# Mutating an antibody Fv against an archaeal Roadblock/LAMTOR2 domain-containing protein

Target, a Roadblock/LAMTOR2 domain-containing protein from Archaea: MLERLMGALCAVPGVEQSYIIDDLGTIISSVGDVGFIPSTSMLGLIVNQATESAKVTGIGIVEEIWLEGEKRTIIDRLRTDLLLILEGRGGQLGRWRYAIESCRESVESLC

Starting Fv, with heavy (HC) and light (LC) chains each numbered sequentially: VH: EVHLVESGGALVKPGGSLKLSCAASGFTFRRYPMSWVRQTPDKRLEWVATILGDDSPTYYPDSVKGQFTISRDNAKNTLYLQMSSLKSEDTAMYYCSIYTKYGLAYWGQGTSVTVSS VL: DVLMTQTPLSLPVSLGDQASISCKSSQSLLRSSGSNSLEWYLQKPGQSPKLLVYKASNRLSGVPDRFSGSGSGTDFTLKISRVEAEDLGTYYCFQTSLTSDAFGGGTKLEIK

This is the structural model for those sequences.
Amino acid sequence: MLERLMGALCAVPGVEQSYIIDDLGTIISSVGDVGFIPSTSMLGLIVNQATESAKVTGIGIVEEIWLEGEKRTIIDRLRTDLLLILEGRGGQLGRWRYAIESCRESVESLC
Amino acid sequence: EVHLVESGGALVKPGGSLKLSCAASGFTFRRYPMSWVRQTPDKRLEWVATILGDDSPTYYPDSVKGQFTISRDNAKNTLYLQMSSLKSEDTAMYYCSIYTKYGLAYWGQGTSVTVSS
Amino acid sequence: DVLMTQTPLSLPVSLGDQASISCKSSQSLLRSSGSNSLEWYLQKPGQSPKLLVYKASNRLSGVPDRFSGSGSGTDFTLKISRVEAEDLGTYYCFQTSLTSDAFGGGTKLEIK
């Protein structure tokens, strides 16, 4: 069932990969291209840098990170030990965020 | 305590329509995907519909696609199955069930649908 | 759609015997997480189905340790090391894919 929810996120226009990793870099679920291998070390660096910047600026807990360029990556703090990631190109950031919010509780309940 | 109660099962003629209900309590209803599963007289279990959440994707096997419609009302904690163009092959006990991380962990008692002349 | 083939259809046993039930899928059930999306259910007469085993090999809480699930990919087995009267009924395997679910045809475990 978790893979079906992740597949529904992959059906959002522009999303090419949807996946969940834990704080050890273990893949909990991944839907998208065959043979996809997430760059877990690079995701860790991005999250650590954002966390340090949030402490300095007083923002609080980092809940979302958006990387917008030729491609897009959204990193969402699904749980203290889980990240939900969407990767792809095109589509609309607002649609991706709405899709995550619409299924967040269900995805978390299935992890 | 998780509790599921199906209702609306009846004897109907071929070509008829019927709407089943599943009243749910004891859990946060909106958090869980839900399914209808039927058991035919030969004791085979057949998945017939799944709904992921509010206004979210629905899924059907080819055998009932276009014939059955699953829906939910999260404000009323109720799951529905609208059945149309009923055939004798649709005669079964209809169960609602909750998807958990373990699988279909909670089932109702079922409601009986008989399609006969 | 994924086809699930379950054998045997009927399994007569004596109490205390070992029972073995096979389930084969038309597609791999091995997921990117390394787990298999396969479950085993028992339905006793007059009751709704009950989940016994999830992810091919994990017993649900309260399920006796005489039940053992195994297999990966397309071939799966449920074993009961010493059949007791409370184990009698019909066993079903079940899978969830991206777009569809499917049950096996069932195996009736019954006394000789």
């Amino acid at each position: 069932m978790l893979e079906r929810l992740m597949g529904a996120l992959c059906a959002v226009p522009g999303v090419e990969q949807s996946y969940i990793i834990d704080d050890l870099g273990t893949i909990i679920s991944s839907v998208g291209d065959v043979g996809f291998i997430p760059s877990t070390s690079m995701l860790g660096l991005i999250v650590n840098q954002a966390t340090e910047s949030a402490k300095v600026t007083g923002i609080g807990i980092v809940e979302e990170i958006w990387l917008e360029g030729e491609k897009r990556t959204i990193i969402d703090r699904l749980r203290t030990d889980l990240l939900l990631i969407l990767e792809g190109r095109g589509g609309q950031l607002g649609r991706w965020r709405y899709a995550i919010e619409s299924c967040r509780e269900s995805v978390e309940s299935l992890c | 305590e998780v509790h599921l109660v199906e209702s609306g099962g009846a004897l109907v003629k071929p070509g008829g329509s019927l709407k089943l209900s599943c009243a749910a309590s004891g859990f946060t209803f909106r958090r869980y995907p839900m399914s209808w599963v039927r058991q035919t007289p030969d004791k085979r279990l057949e998945w017939v519909a799944t709904i992921l959440g509010d206004d979210s994707p629905t899924y059907y096997p080819d055998s009932v696609k276009g014939q059955f419609t699953i829906s939910r009302d999260n404000a009323k904690n109720t799951l529905y199955l609208q059945m149309s163009s009923l055939k004798s092959e649709d005669t079964a006990m209809y169960y609602c069930s909750i998807y958990t991380k373990y699988g279909l962990a909670y089932w109702g008692q079922g409601t009986s649908v008989t399609v006969s002349s | 759609d994924v086809l699930m083939t379950q054998t045997p259809l009927s399994l007569p046993v004596s109490l205390g015997d070992q029972a073995s039930i096979s389930c084969k899928s038309s597609q791999s059930l091995l997921r990117s997480s390394g787990s298999n999306s396969l479950e085993w259910y028992l339905q006793k007469p007059g009751q709704s189905p009950k989940l016994l085993v999830y992810k091919a090999s994990n017993r649900l809480s309260g399920v006796p340790d005489r039940f053992s699930g195994s297999g990966s990919g397309t071939d799966f087995t449920l074993k009961i090391s010493r059949v007791e009267a409370e184990d009698l009924g019909t066993y079903y395997c079940f899978q969830t894919s991206l777009t569809s679910d499917a049950f096996g045809g069932g195996t009736k475990l019954e006394i000789k």

However plausible they look, all structures and binding effects here were computed, not measured.

## HC G53→N

HC G53, in CDR-H2, had no side chain and made no consistent contact with the target. With asparagine there, the Fv was predicted to bind more tightly.

HC N53 formed a hydrogen bond to target S106, in the C-terminal helix. A short amide can donate or accept hydrogen bonds, which suits a serine hydroxyl, so the gain probably came from giving that residue a new partner. This variant became the parent sequence.

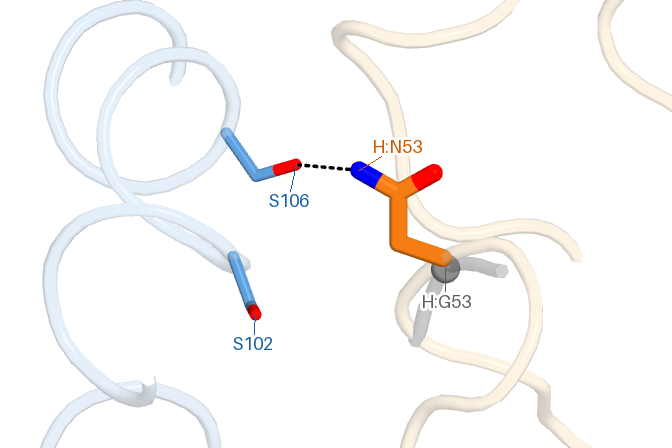
HC G53→N near target S102 and S106, with the old side chain in gray, the new one in orange and target residues in blue, as in all the close-ups. These views use one predicted model apiece and draw its polar contacts as dashes; the discussion ignores those that don't recur across predictions.

## LC S33→N

In CDR-L1, LC S33 rested against target I28, a strand residue. Swapping it for asparagine left predicted binding essentially unchanged.

LC N33 kept that contact and added a hydrogen bond to the backbone of target I28. Such a bond may only repay the cost of displacing water, so an extra contact need not be a gain. The parent sequence kept its serine.

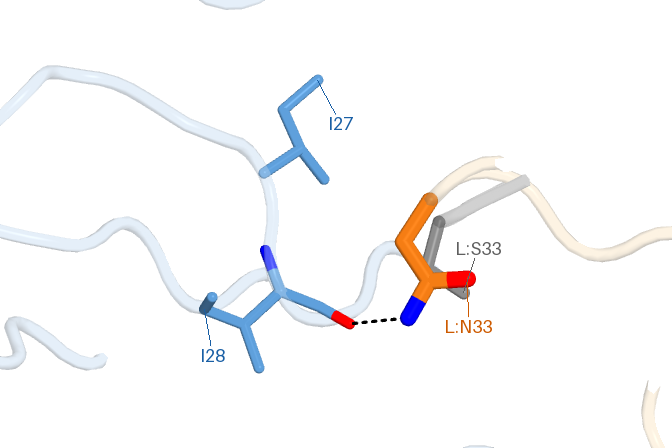
LC S33→N beside target I27 and I28.

## LC D101→Y

LC D101, in CDR-L3, formed a salt bridge with target R4 in the N-terminal helix. The tyrosine variant was predicted to bind much more weakly.

No reliable binding arrangement emerged, so its contacts could not be described. Tyrosine removed the negative charge facing the arginine and added a bulky ring close to where the CDR-L3 backbone also held it. Either change could have been responsible, and the mutation was dropped.

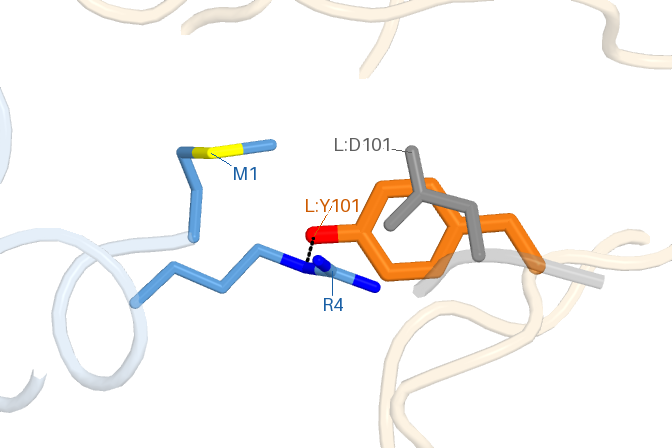
LC D101→Y with target M1 and R4.

## HC P33→A

The ring of HC P33, in CDR-H1, lay against target M1 and L110, bridging the two ends of the target chain. Trimming it to alanine was predicted to diminish binding sharply.

HC A33 still reached target M1 but no longer L110, and HC L52 lost its contact with target R4. A new backbone hydrogen bond between HC R31 and target S109 did not compensate. Proline probably both filled a hydrophobic space and held the loop in shape, so it stayed.

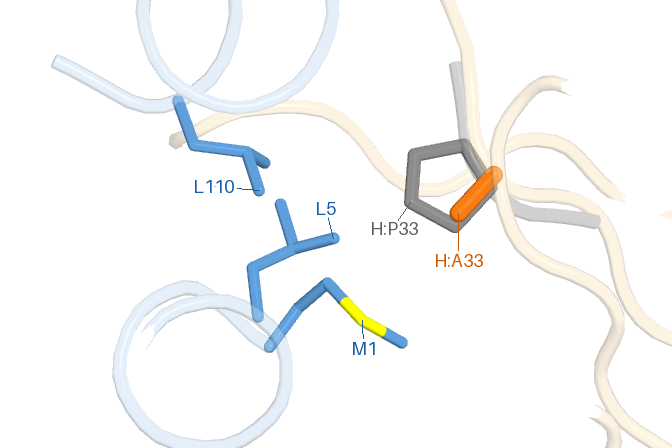
HC P33→A among target M1, L5 and L110.

## HC L52→N

HC L52, in CDR-H2, sat against target R4 and L5 in the parent sequence. Asparagine, similar in size but polar, was predicted to bind far worse.

HC N52 kept the contact with target L5, lost R4 and hydrogen-bonded to S106, which HC N53 now also leaned against. Meanwhile HC R31 lost its salt bridge to target E105 and its backbone hydrogen bond to target S106, and LC T96 came away from target M1. The position seemed to need a nonpolar side chain more than another hydrogen bond. Leucine was retained.

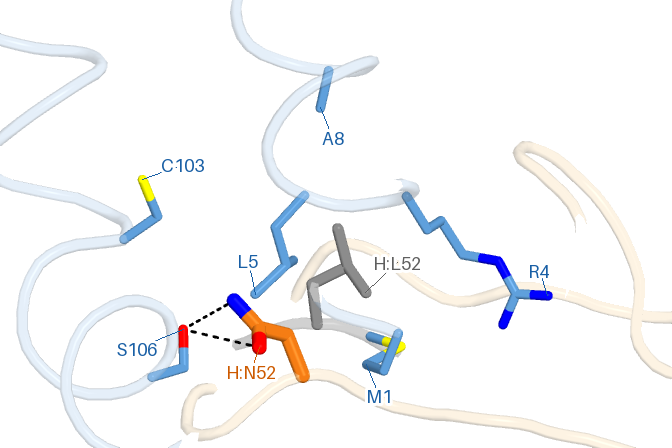
HC L52→N surrounded by target M1, R4, L5, A8, C103 and S106.

## HC L52→E

The same leucine, in contact with target R4 and L5, was next replaced with glutamate. This mutation was predicted to diminish binding severely.

The variant gave no trustworthy model of the complex. Although an acid might seem a good match for target R4, it would also have put a charge beside hydrophobic L5. Together with the asparagine result, this suggested that nonpolar packing was what mattered here, and the parent sequence again kept leucine.

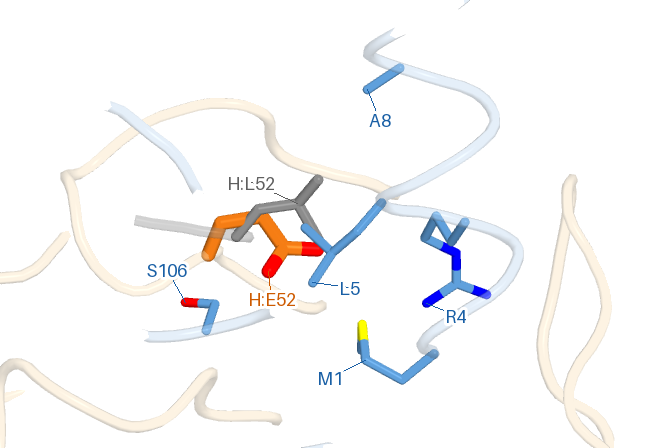
HC L52→E near target M1, R4, L5, A8 and S106.

## HC A105→G

HC A105, in CDR-H3, had no lasting contact with the target. Removing its methyl group gave a variant that was predicted to bind better.

The glycine did not engage the target either, so the contacts did not explain the gain. Extra backbone freedom might have helped the loop settle, but that is conjecture. The mutation joined HC G53→N in the parent sequence.

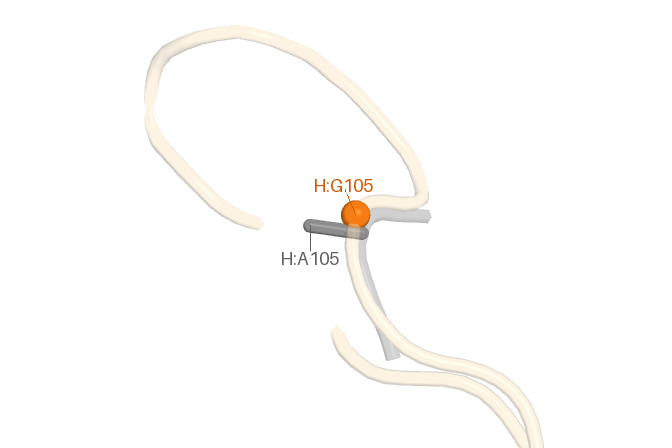
HC A105→G, with no target residue close enough to be drawn.

## LC T99→S

LC T99, in CDR-L3, only grazed target R4. The serine variant was predicted to bind about as well as the parent sequence.

Serine made the same glancing contact. The nearby LC S97, L98 and S100 held the arginine through backbone hydrogen bonds, so the threonine methyl probably contributed little. The mutation was not carried forward.

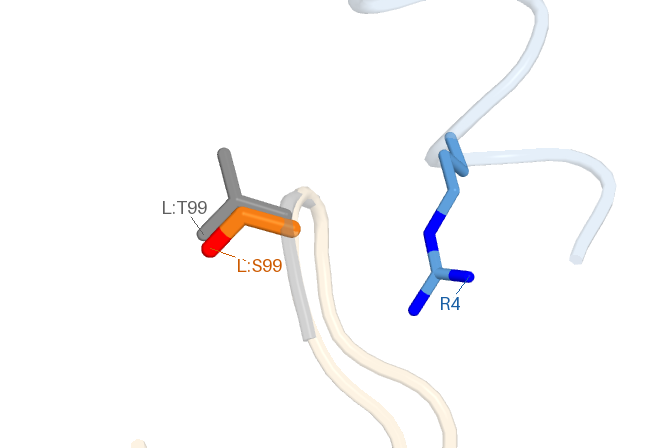
LC T99→S next to target R4.

## LC S37→T

LC S37, in CDR-L1, lay just within reach of target E3. Adding a methyl group by mutating it to threonine made no appreciable difference to predicted binding.

LC T37 stayed at the fringe of that glutamate. The methyl apparently found nothing useful to cover and nothing to collide with, and serine remained in the parent sequence.

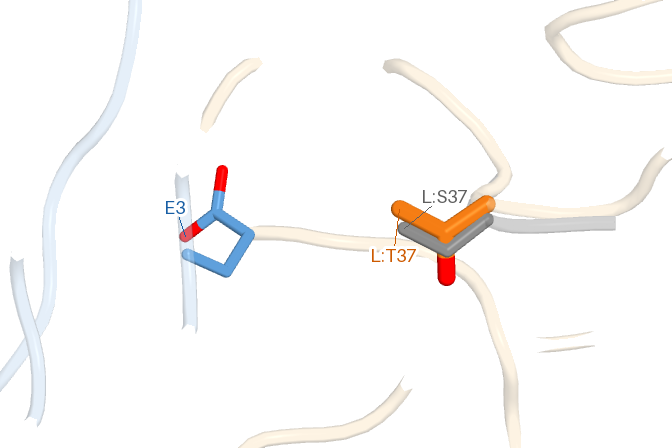
LC S37→T next to target E3.

## HC Y59→F

The ring of HC Y59, in CDR-H2, lay against target R4. Predicted binding held steady when phenylalanine took its place.

HC F59 preserved the contact, suggesting that the hydroxyl was dispensable. Hydrogen bonds also appeared from HC T50 to target R4 and from HC N53 to the backbone of target S102, with no net benefit. The parent sequence kept tyrosine.

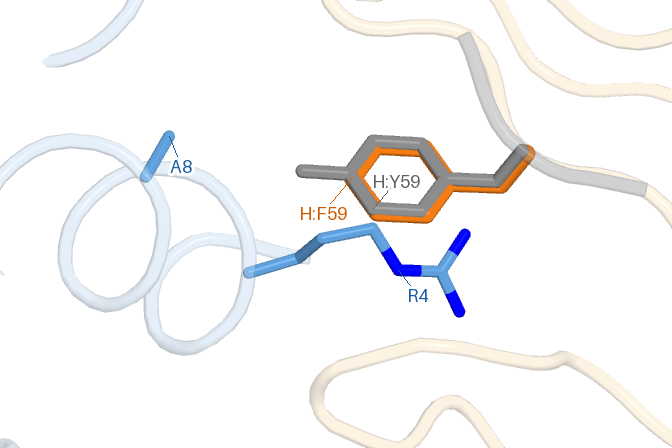
HC Y59→F with target R4 and A8.

## HC D54→G

HC D54 followed the new asparagine in CDR-H2 and had no regular partner on the target. Replacing it with glycine was predicted to boost binding.

HC G54 made no consistent contact itself, but other residues gained some. HC N53 hydrogen-bonded to the backbone of target S102 and nestled against S106, while HC Y32 reached target L110. Glycine may have let the turn fit the helix more closely, or losing a negative charge near a helix carrying target E105 may have helped. This became the third mutation in the parent sequence.

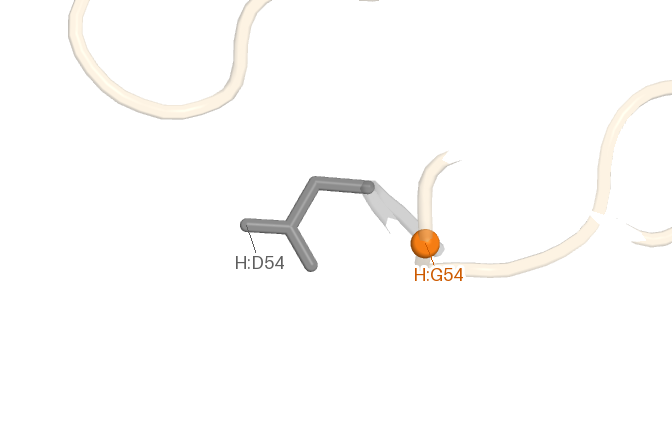
HC D54→G, with no target residue near enough to show.

## HC Y32→F

HC Y32, in CDR-H1, now covered target S109 and L110. With phenylalanine there, the Fv was predicted to bind neither better nor worse.

Both contacts survived. As at HC Y59, the ring appeared to do the work without needing its hydroxyl. The mutation was not adopted.

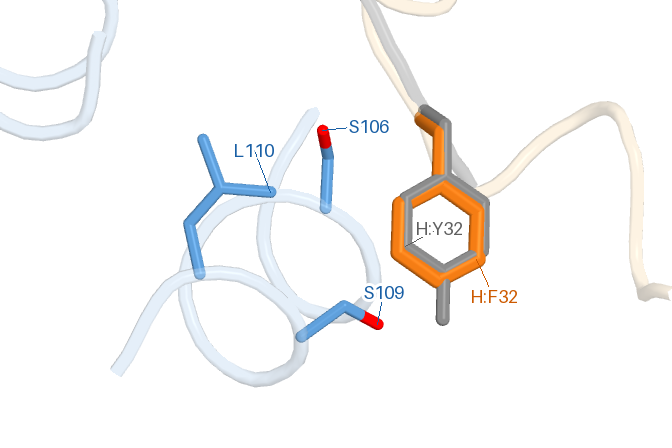
HC Y32→F alongside target S106, S109 and L110.

## HC Y99→K

HC Y99, in CDR-H3, pressed against target M1. A lysine at this position was predicted to bind far more weakly.

HC K99 still touched the methionine but brought a positive charge close to target R4. Several contacts elsewhere disappeared: HC Y32 with target L110, HC P33 with target L5, and HC K101 with target C111. Charge repulsion and the loss of a broad aromatic surface probably combined to loosen the hydrophobic center of the interface. Tyrosine stayed.

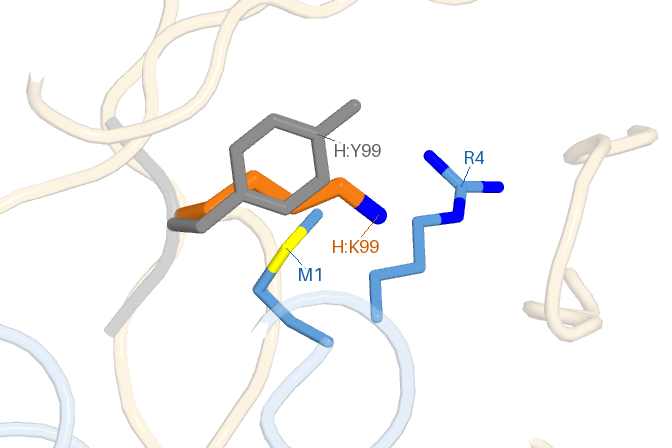
HC Y99→K near target M1 and R4.

## HC K101→L

HC K101, also in CDR-H3, lay along target L110 and C111. Mutating it to leucine was predicted to diminish binding.

HC L101 touched the same residues, so the contacts did not account for the loss. Lysine offers a flexible hydrocarbon stem with a charged tip, which might suit the end of the target chain better than a branched, wholly nonpolar group. The parent sequence retained it.

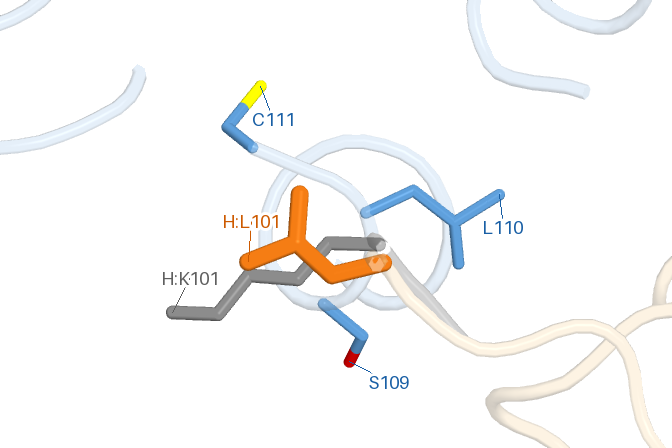
HC K101→L beside target S109, L110 and C111.

## LC S100→A

LC S100, in CDR-L3, made a backbone hydrogen bond to target R4. The alanine variant was predicted to bind much like the parent sequence.

LC A100 made the same bond. An interaction through the main chain can survive a small side-chain change, which probably explained why the hydroxyl was not missed. Serine was left in place.

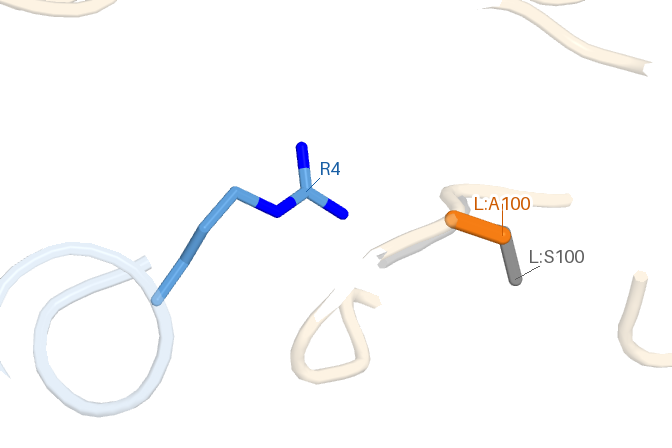
LC S100→A next to target R4.

## HC N53→L

By this point HC N53 hydrogen-bonded to the backbone of target S102 and rested against S106. With leucine in its place, the Fv was predicted to bind worse.

HC L53 touched target L5, C103 and S106, but could not make the side-chain hydrogen bond, and HC R31 lost its hydrogen bond to target S109. Asparagine had now outdone both glycine and leucine, which pointed to polar bonding, more than bulk, as its contribution. It stayed in the parent sequence.

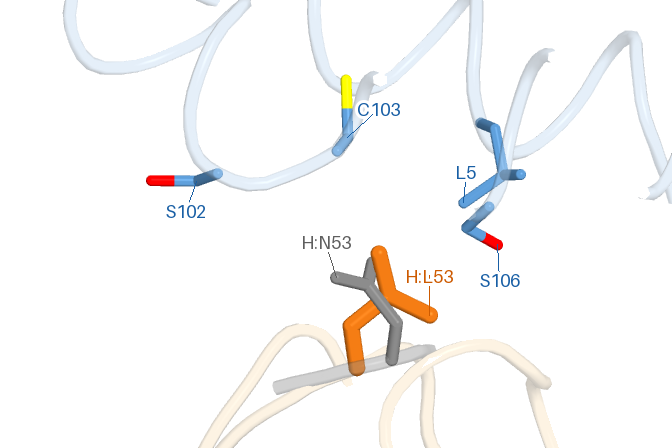
HC N53→L among target L5, S102, C103 and S106.

## HC P33→N

In the current parent sequence, HC P33 contacted target M1, L5 and L110. Mutation to asparagine was predicted to diminish binding greatly.

HC N33 kept only M1 of those partners and hydrogen-bonded to target S106, while HC T50 gained a hydrogen bond to target R4. HC R31 lost its hydrogen bonds to target S106 and S109, and HC Y32 left target L110. As with alanine, the likely cost was the loss of proline's nonpolar fit and backbone constraint. The mutation was discarded.

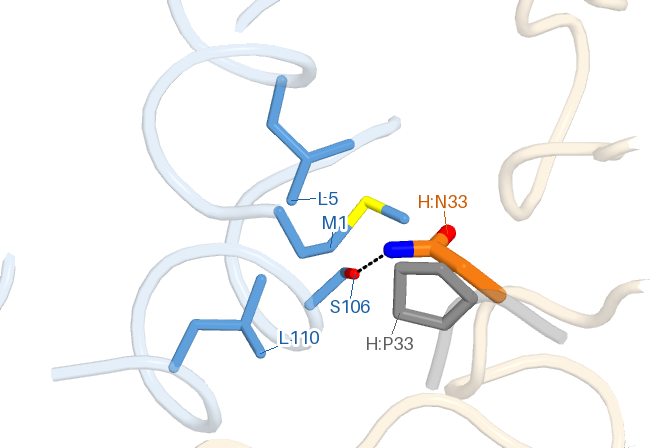
HC P33→N with target M1, L5, S106 and L110.

## The final sequence and what the target favors

The best design carried HC G53→N, HC D54→G and HC A105→G, with the LC unchanged. It was predicted to bind far more tightly than the starting Fv, and its interface was modelled with confidence.

Final Fv: VH: EVHLVESGGALVKPGGSLKLSCAASGFTFRRYPMSWVRQTPDKRLEWVATILNGDSPTYYPDSVKGQFTISRDNAKNTLYLQMSSLKSEDTAMYYCSIYTKYGLGYWGQGTSVTVSS VL: DVLMTQTPLSLPVSLGDQASISCKSSQSLLRSSGSNSLEWYLQKPGQSPKLLVYKASNRLSGVPDRFSGSGSGTDFTLKISRVEAEDLGTYYCFQTSLTSDAFGGGTKLEIK

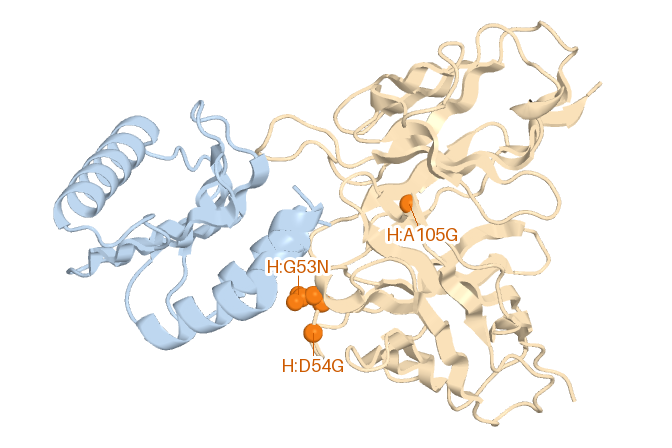
The final complex, with the target in pale blue, the Fv in pale orange and side chains that differ from the start as orange spheres.

The predictions favored nonpolar cover over target M1, L5 and L110, supplied by proline at HC 33, leucine at HC 52 and an aromatic ring at HC 99. Tyrosine and phenylalanine served equally at HC 32 and HC 59, while lysine was preferred to leucine at HC 101.

Around that center, they favored matched polar partners. Target R4 was held by the acid at LC 101 and the CDR-L3 backbone, and target S102 and S106 suited a short amide at HC 53. HC R30 and R31 paired with target E105, though neither was mutated. Glycine was preferred at HC 54 and HC 105, apparently for indirect reasons, whereas conservative LC mutations at the edges changed little.

On these predictions, the things to avoid are shrinking HC P33, putting polar groups at HC 33 or HC 52, placing a positive charge near target R4, and giving up that arginine's salt bridge. A new hydrogen bond to target S106 was favored from HC 53, where it displaced nothing, but not where it came at the expense of hydrophobic packing.